Interviewer: The target is methylated-DNA--protein-cysteine methyltransferase from Thermotogaceae: MFSMRVPGNISVQTENGKVVKIILGSNETEGSEEILREIEEYLSGQRKSFSFQVEIRGTPFQKRVWEEVRKIPYGETKTYSEIAKKLGTSPRAVGQALSKNPLPLYIPCHRVVSKKGLGGFSAGLEWKKYLIDLERFRK

The starting nanobody, numbered sequentially along its chain, is: QVQLVESGGGLVQAEGSLRLSCLVSGDIFNSYRKGWYRQAPGKQREFVARILPGDVEMYADSVRGRFTISKDNSKKTLYLQMGSLQPEDTAVYYCRLVGRESYWGQGTQVTVSS

Predicted starting complex, target first:
């Protein structure tokens, strides 16, 4: 069966009861136990969506990119070019917006890949590969 | 009454190994999320390792590749196998179980000499 070792720890920052940042690969654990439990359930393949509330901060363009990325179903991927074409922009602009994603997992930028491979990921390619493989195994 | 009892700490030379155990009394062992934390002198308590659902393992970056978390449900015992120990691993190590409530053990001292 699929054997998983999560690449690192996670941490969550909240303001006024809403998640404002998720950090993959933190040495410290911050966040409420309820929110951390949902993320841990996701990382172990026991959860596909979250119930916690978020506050998404970014430019209007970044938010359009992130909203489009959130439409990519669990276990599926899209290319930077596909997202860029839908938004009337360039793949490089999409990549820049995704590099600023404050809420990885909730905004599933790991589901956006290049035609030739994984592309980039702010937390590193070990995390991106883990998340893609997890979702394909659990689909 | 729930109790978490850590054991297996001690003094060890750098590059040495230790295995920590946490014996859990009570019926919560199987259902509660379980892990290890540590607190070095003058520092805040930090995450070391956790077992997630489905026996998925999670580690702090500083210990990944050197430490291994495991459990034995029949013995209600959580383990931490620590290898390649370095002086910066010196800390009090705590077992923690989290579910409807959160429980901490009393801690066990690990001291790594150079």

Designer: Structures and outcomes alike are computed predictions here, not laboratory measurements.

Interviewer: The first change is Arg50Leu, in the binder's CDR2 loop. The arginine lies against the target's Glu40 and forms a salt bridge with it. How does leucine fare?

Designer: It ranks far lower than the starting nanobody, which stays the working design. No reliable binding arrangement emerges. Leucine is shorter and uncharged, so it probably leaves the target's carboxylate without an important partner.

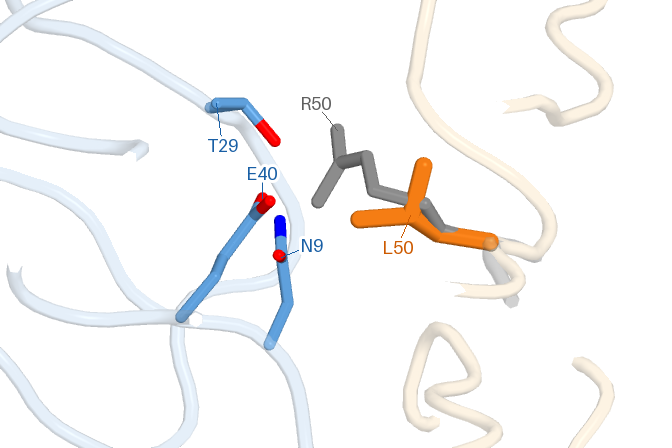
Arg50Leu laid onto the earlier pose, with the old side chain gray, the new one orange, and target residues Asn9, Thr29 and Glu40 blue. Dashes in these pictures mark polar contacts in a single prediction; the description keeps to bonds found in a majority of the models.

Interviewer: In CDR1, Arg33 makes salt bridges to the target's Glu33 and Glu40 and rests against its similarly charged Arg37. What does Arg33Gly do?

Designer: It gives a much poorer predicted binder, with no dependable placement on the target. Losing the salt bridges likely costs more than easing any repulsion between the arginines can repay.

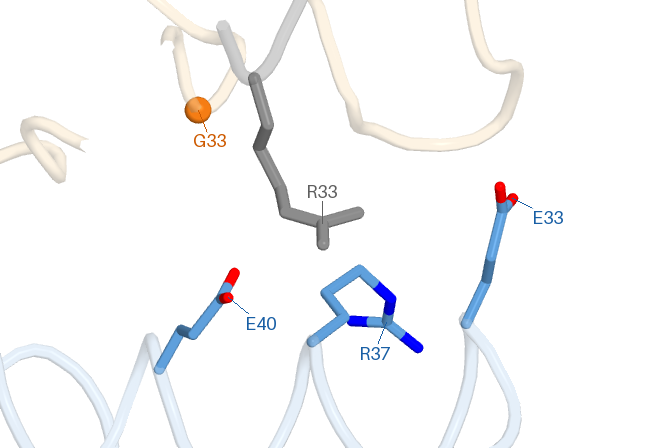
Arg33Gly beside the target's Glu33, Arg37 and Glu40.

Interviewer: Gly54 in CDR2 has no consistent contact with the target. What about Gly54Phe?

Designer: That ranks higher and becomes the working design. The ring lies against the target's Gln46 and Arg138, while the binder's Met58 loses contact with target Asn9. The gain plausibly comes from covering surface that glycine, with no side chain, cannot reach.

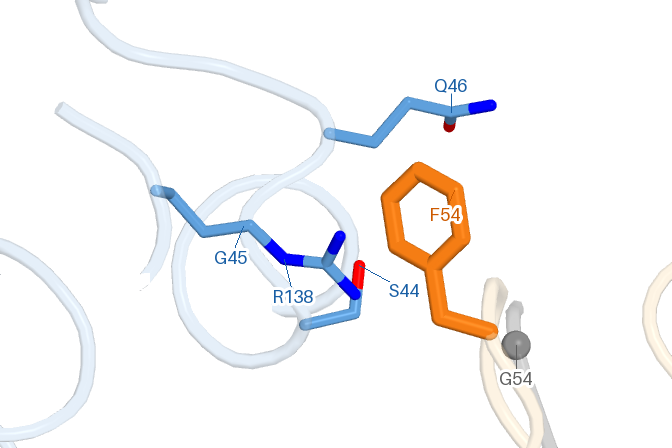
Gly54Phe with target residues Ser44, Gly45, Gln46 and Arg138.

Interviewer: Glu57 in CDR2 packs and forms a salt bridge with the target's Arg5, and makes backbone hydrogen bonds to its Met4 and Val6. How does Glu57Gln compare?

Designer: It ranks about the same and is not adopted. The backbone bonds persist, and the binder's Tyr59 now touches target Arg5 instead. That suggests this salt bridge is dispensable, or that the new packing offsets its loss.

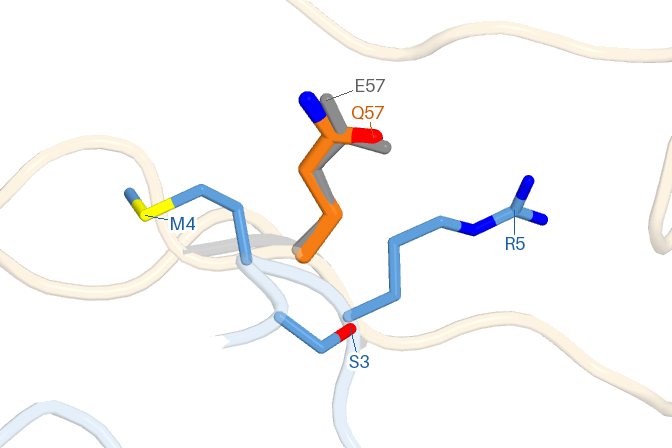
Glu57Gln alongside the target's Ser3, Met4 and Arg5.

Interviewer: Phe54Ser replaces the ring that meets the target's Gln46 and Arg138. What happens?

Designer: The design falls far below the working one, and its placement is uncertain. A small, polar serine presumably cannot supply the broad packing surface of phenylalanine.

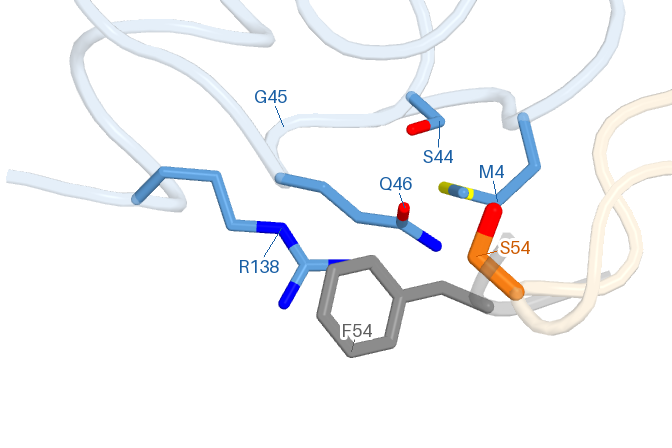
Phe54Ser near target residues Met4, Ser44, Gln46 and Arg138.

Interviewer: Next come Arg33Thr, Phe54Leu and Val56Ser together. Arg33 pairs with the target's Glu33 and Glu40, Phe54 meets its Gln46 and Arg138, and the binder's Val56 sits against target Met4 and Ser44. What is the result?

Designer: A far poorer predicted binder, without a trustworthy model of the complex. A positive charge, an aromatic ring and a small hydrophobic group disappear at once, so the blame cannot be assigned to any single change.

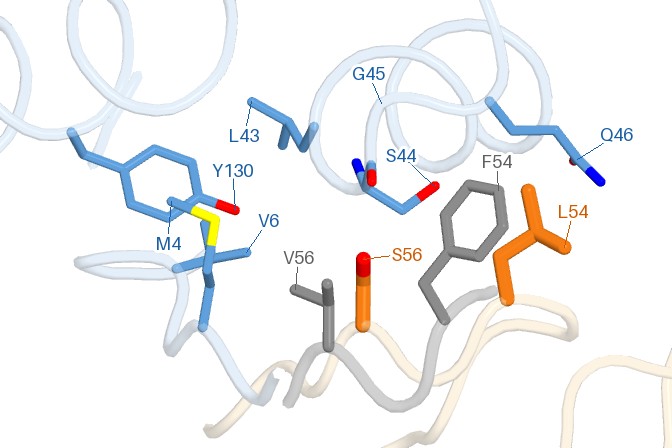
Phe54Leu and Val56Ser laid onto the earlier pose, near target residues including Met4, Val6, Ser44 and Gln46.

Interviewer: What about Arg50Gln, Phe54Gln and Tyr59Gln, all in CDR2? Arg50 pairs with target Glu40, Phe54 covers target Gln46 and Arg138, and Tyr59 only grazes target Gly8 and Asn9.

Designer: Together they rank far lower, leaving the new contacts unclear. Glutamine can form hydrogen bonds but offers neither charge nor a ring. Earlier designs make positions 50 and 54 reasonable suspects, though this one isolates neither.

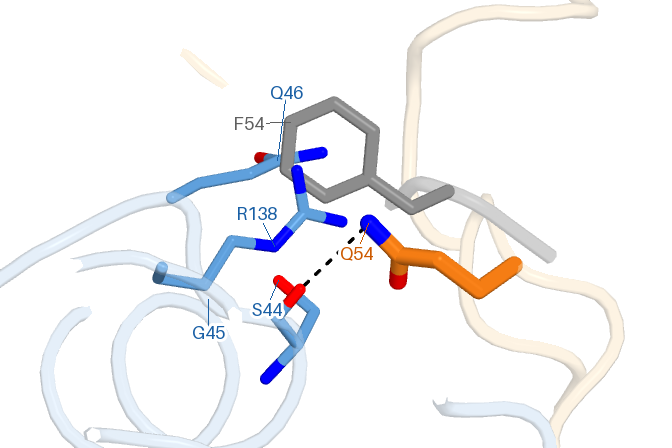
Phe54Gln with the target's Ser44, Gly45, Gln46 and Arg138.

Interviewer: Leu52 in CDR2 rests on the target's helix at Glu40 and Ser44. How does Leu52Phe do?

Designer: It is a much poorer predicted binder and cannot be placed reliably. Both side chains are hydrophobic, so shape is the likely issue: a wider, rigid ring may not fit between the loop and the helix.

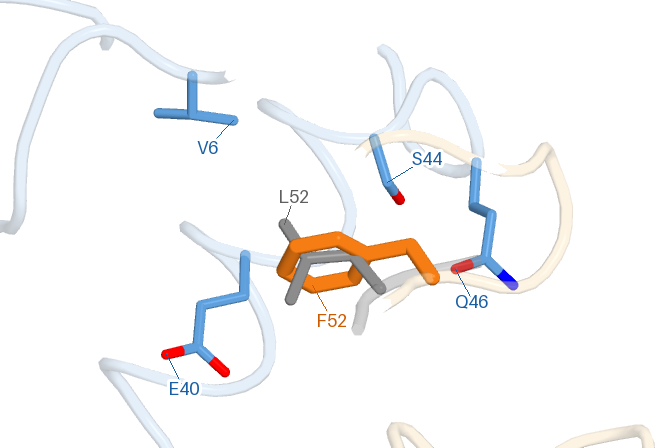
Leu52Phe among target residues Val6, Glu40, Ser44 and Gln46.

Interviewer: Asp55, in the same loop, just brushes the target's Met1 and Ser3. And Asp55His?

Designer: It ranks far lower, with no convincing bound arrangement. Such faint contacts do not explain the drop. Aspartate might support the loop's turn or contribute a useful charge, but that is conjecture.

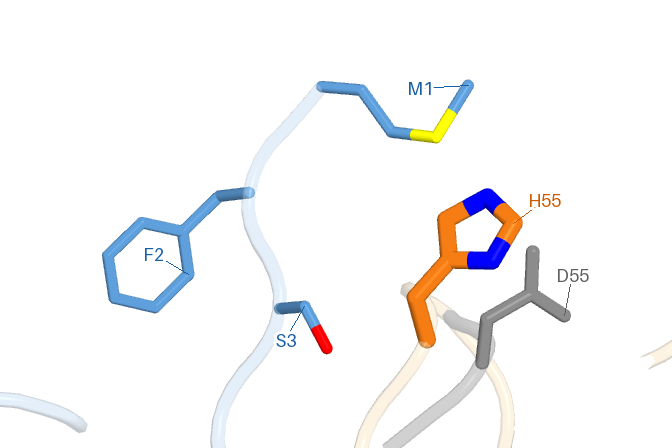
Asp55His near the target's Met1, Phe2 and Ser3.

Interviewer: Another design combines Arg33His, Leu52Tyr and Glu57Trp. Arg33 bridges to target Glu33 and Glu40, Leu52 touches target Glu40 and Ser44, and Glu57 runs along target Met4 to Val6. Where does it land?

Designer: Far below the working design, and its contacts cannot be read with confidence. Mostly neutral histidine is probably a poor substitute for arginine, and the large rings may crowd the interface. Their separate effects are unknown.

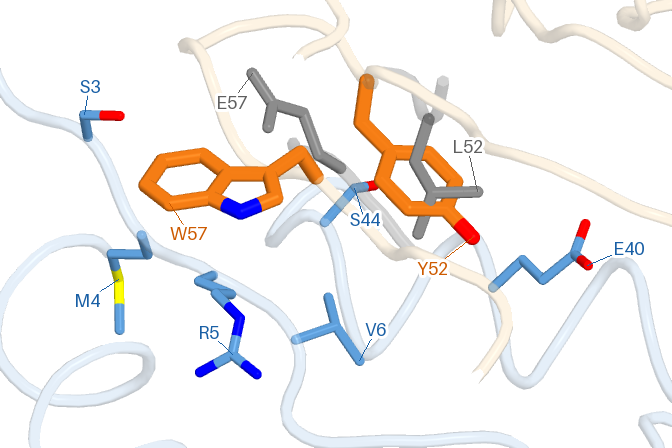
Glu57Trp and Leu52Tyr with target residues including Met4, Arg5, Val6, Glu40 and Ser44.

Interviewer: Pro53 in CDR2 lies against the target's Ser44 and Gln46. What follows from Pro53Leu?

Designer: It ranks lower, though the drop is less severe. The binder shifts, and leucine only skims target Glu41 and Ser44. Some contacts form, including a hydrogen bond from Arg50 to target Thr29, but the binder's Arg33, Arg50 and Leu52 each lose packing against the helix. Proline's rigidity may hold the loop where those residues fit.

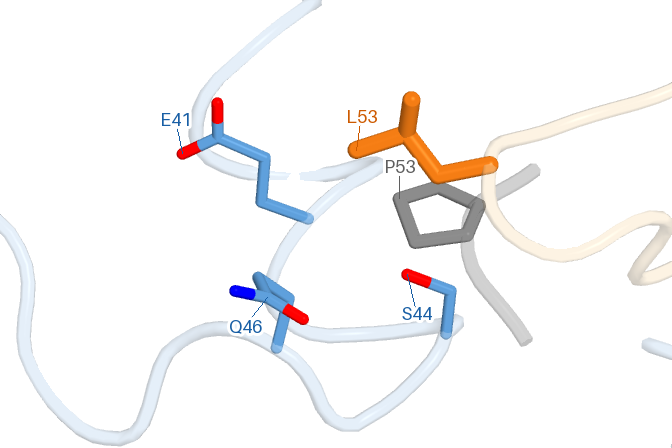
Pro53Leu beside the target's Glu41, Ser44 and Gln46.

Interviewer: Arg33Gly comes up again, now with Phe54 present. The arginine still pairs with target Glu33 and Glu40 and leans on target Arg37. How does it go in this setting?

Designer: Again it is a far poorer predicted binder with no settled placement. The added ring apparently cannot make up for the missing arginine.

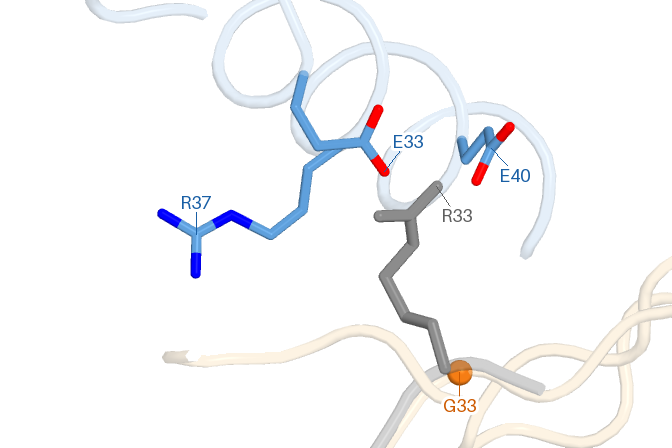
Arg33Gly laid onto the earlier pose, with target residues Glu33, Arg37 and Glu40.

Interviewer: Now Glu57Gln is combined with Val98Met and Gly99Ser in CDR3. Glu57 has its backbone bonds and its salt bridge to target Arg5, Val98 touches target Glu33, and Gly99 has no regular partner. What comes of that?

Designer: This is a better predicted binder, and all three changes join Phe54 in the working design. Gln57 keeps the backbone bonds without the salt bridge, Met98 packs against target Glu33, and Ser99 grazes it. Met58 also regains target Asn9. Since Glu57Gln alone makes little difference, the CDR3 changes may contribute, but neither is isolated.

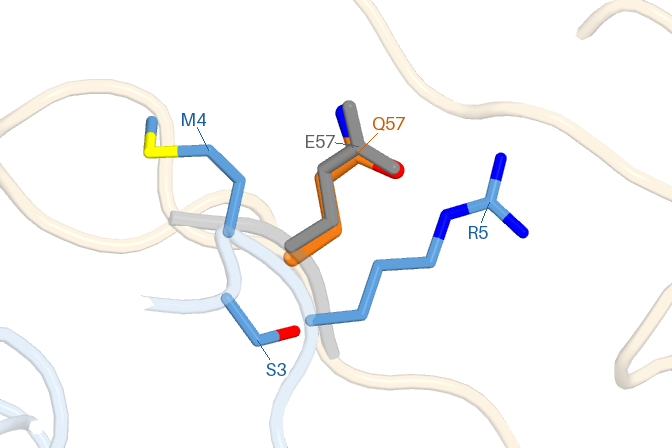
Glu57Gln with target residues Ser3, Met4 and Arg5.

Interviewer: Glu101 in CDR3 makes no lasting contact with the target. What does Glu101Asp do?

Designer: The ranking is essentially unchanged, so Glu101 stays. Aspartate also finds no partner, although Gln57 now rests against target Arg5. Shortening a side chain away from the interface while keeping its charge probably disturbs little.

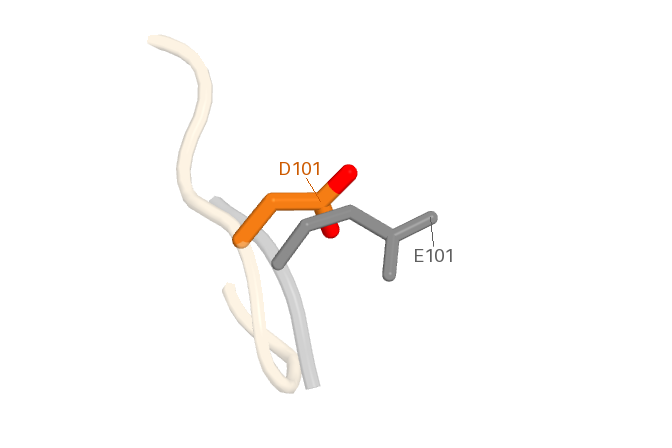
Glu101Asp, with no target residue near enough to be drawn.

Interviewer: In the working design, Tyr59 lies against the target's Arg5. How about Tyr59Phe, which removes its hydroxyl?

Designer: It ranks higher and is carried forward. Phe59 only lightly touches target Arg5, Gly8 and Asn9, while Gln57 gains packing against that arginine. The contacts do not clearly explain the improvement, since the same packing appears with Glu101Asp to no benefit.

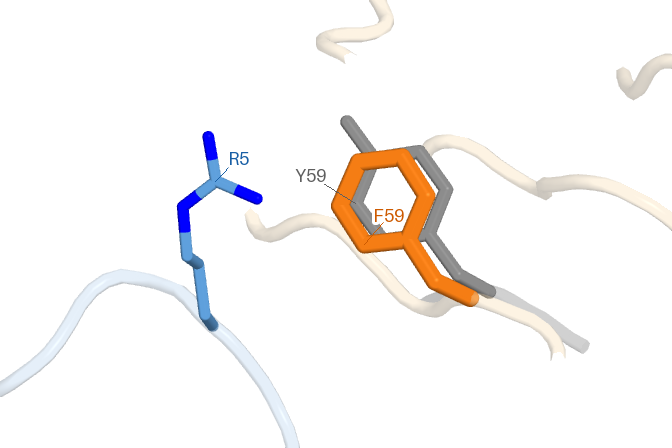
Tyr59Phe next to the target's Arg5.

Interviewer: So Gln57 now touches target Arg5 and bonds to the backbone of target Met4 and Val6. What happens with Gln57Leu?

Designer: It ranks far lower, even though leucine keeps those contacts. Elsewhere, the binder's framework Arg64 gains a hydrogen bond to the backbone of target Val6 but loses its salt bridge to target Glu126. A bridge from CDR3's Arg100 to target Glu34 also goes. The cost may therefore be indirect, or this position may prefer a polar side chain, as both glutamate and glutamine are.

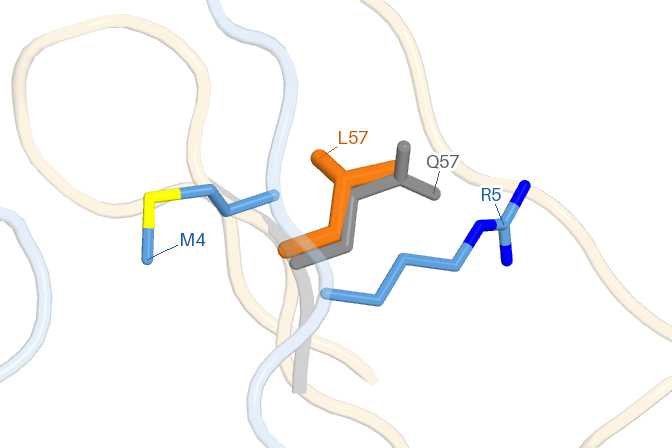
Gln57Leu beside target residues Met4 and Arg5.

Interviewer: Phe54 currently covers the target's Ser44, Gln46 and Arg138. How does Phe54Asn compare?

Designer: It makes a much poorer predicted binder. Asparagine scarcely reaches target Ser44 and Gln46 and misses Arg138, and the binder's Arg100 loses its bridge to target Glu34. As with serine, a smaller polar group seems unable to replace the ring's packing.

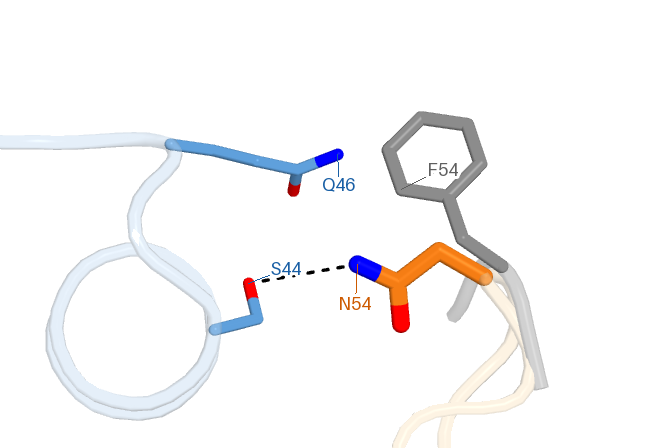
Phe54Asn, with the old binder laid onto the new pose, near the target's Ser44 and Gln46.

Interviewer: And Pro53Glu, Phe54Asn and Ser102Ala together? Pro53 sits against target Glu41, Ser44 and Gln46, Phe54 has the contacts just described, and Ser102 in CDR3 has no stable ones.

Designer: That design ranks far lower and has no reliable placement. Phe54Asn is already costly alone. Glutamate at 53 might also loosen the loop and repel target Glu41, but neither its effect nor the alanine's can be separated out.

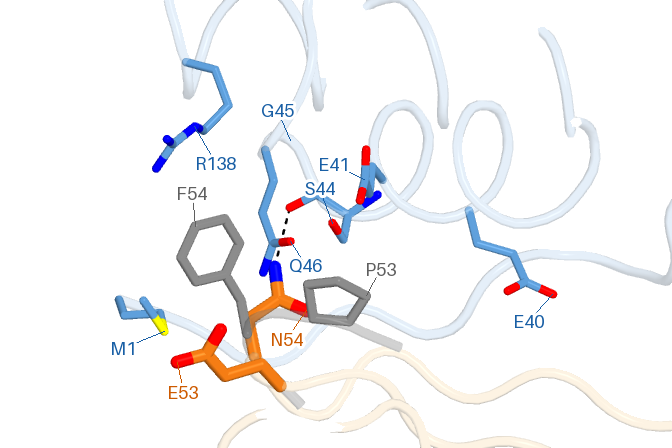
Phe54Asn and Pro53Glu with target residues including Glu41, Ser44, Gln46 and Arg138.

Interviewer: Which design is best overall?

Designer: The one carrying Gly54Phe, Glu57Gln, Tyr59Phe, Val98Met and Gly99Ser. It ranks far higher than the start, and its interface is predicted with confidence.

Its sequence is: QVQLVESGGGLVQAEGSLRLSCLVSGDIFNSYRKGWYRQAPGKQREFVARILPFDVQMFADSVRGRFTISKDNSKKTLYLQMGSLQPEDTAVYYCRLMSRESYWGQGTQVTVSS

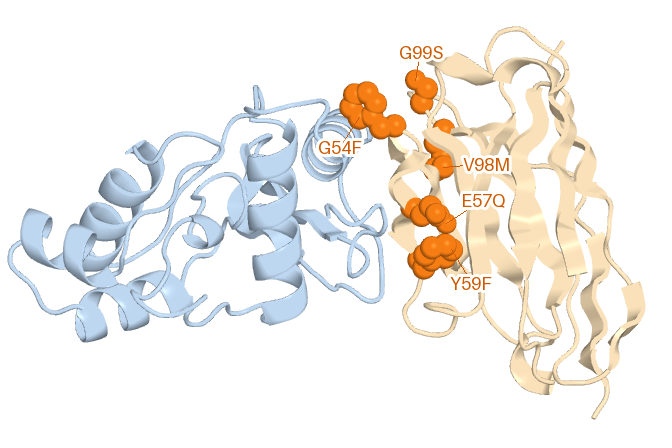
The whole final complex, with the target pale blue, the binder pale orange, and side chains that differ from the start as orange spheres.

Interviewer: What does this target want from a binder?

Designer: The predictions favor arginines at binder positions 33 and 50, facing the acidic helix that bears the target's Glu33 and Glu40. In the best design, Arg64 and Arg100 add salt bridges to target Glu126 and Glu34, though neither is changed directly.

In CDR2, they favor closely fitted nonpolar side chains around target Ser44 and Gln46: leucine at 52, proline at 53, and phenylalanine at 54, which also reaches target Arg138. The binder's Val56 and Met58 pack along the target's N-terminal loop. Between them, position 57 makes backbone hydrogen bonds and does well with glutamine or glutamate. Phenylalanine is preferred to tyrosine at 59, while Met98 and Ser99 are supported only as part of a combination.

The predictions argue against removing the arginines at 33 and 50, putting a ring at 52, replacing Pro53, using a small polar residue at 54, or placing leucine at 57. They also favor keeping Asp55, which shows that a residue with little target contact is not always free to change.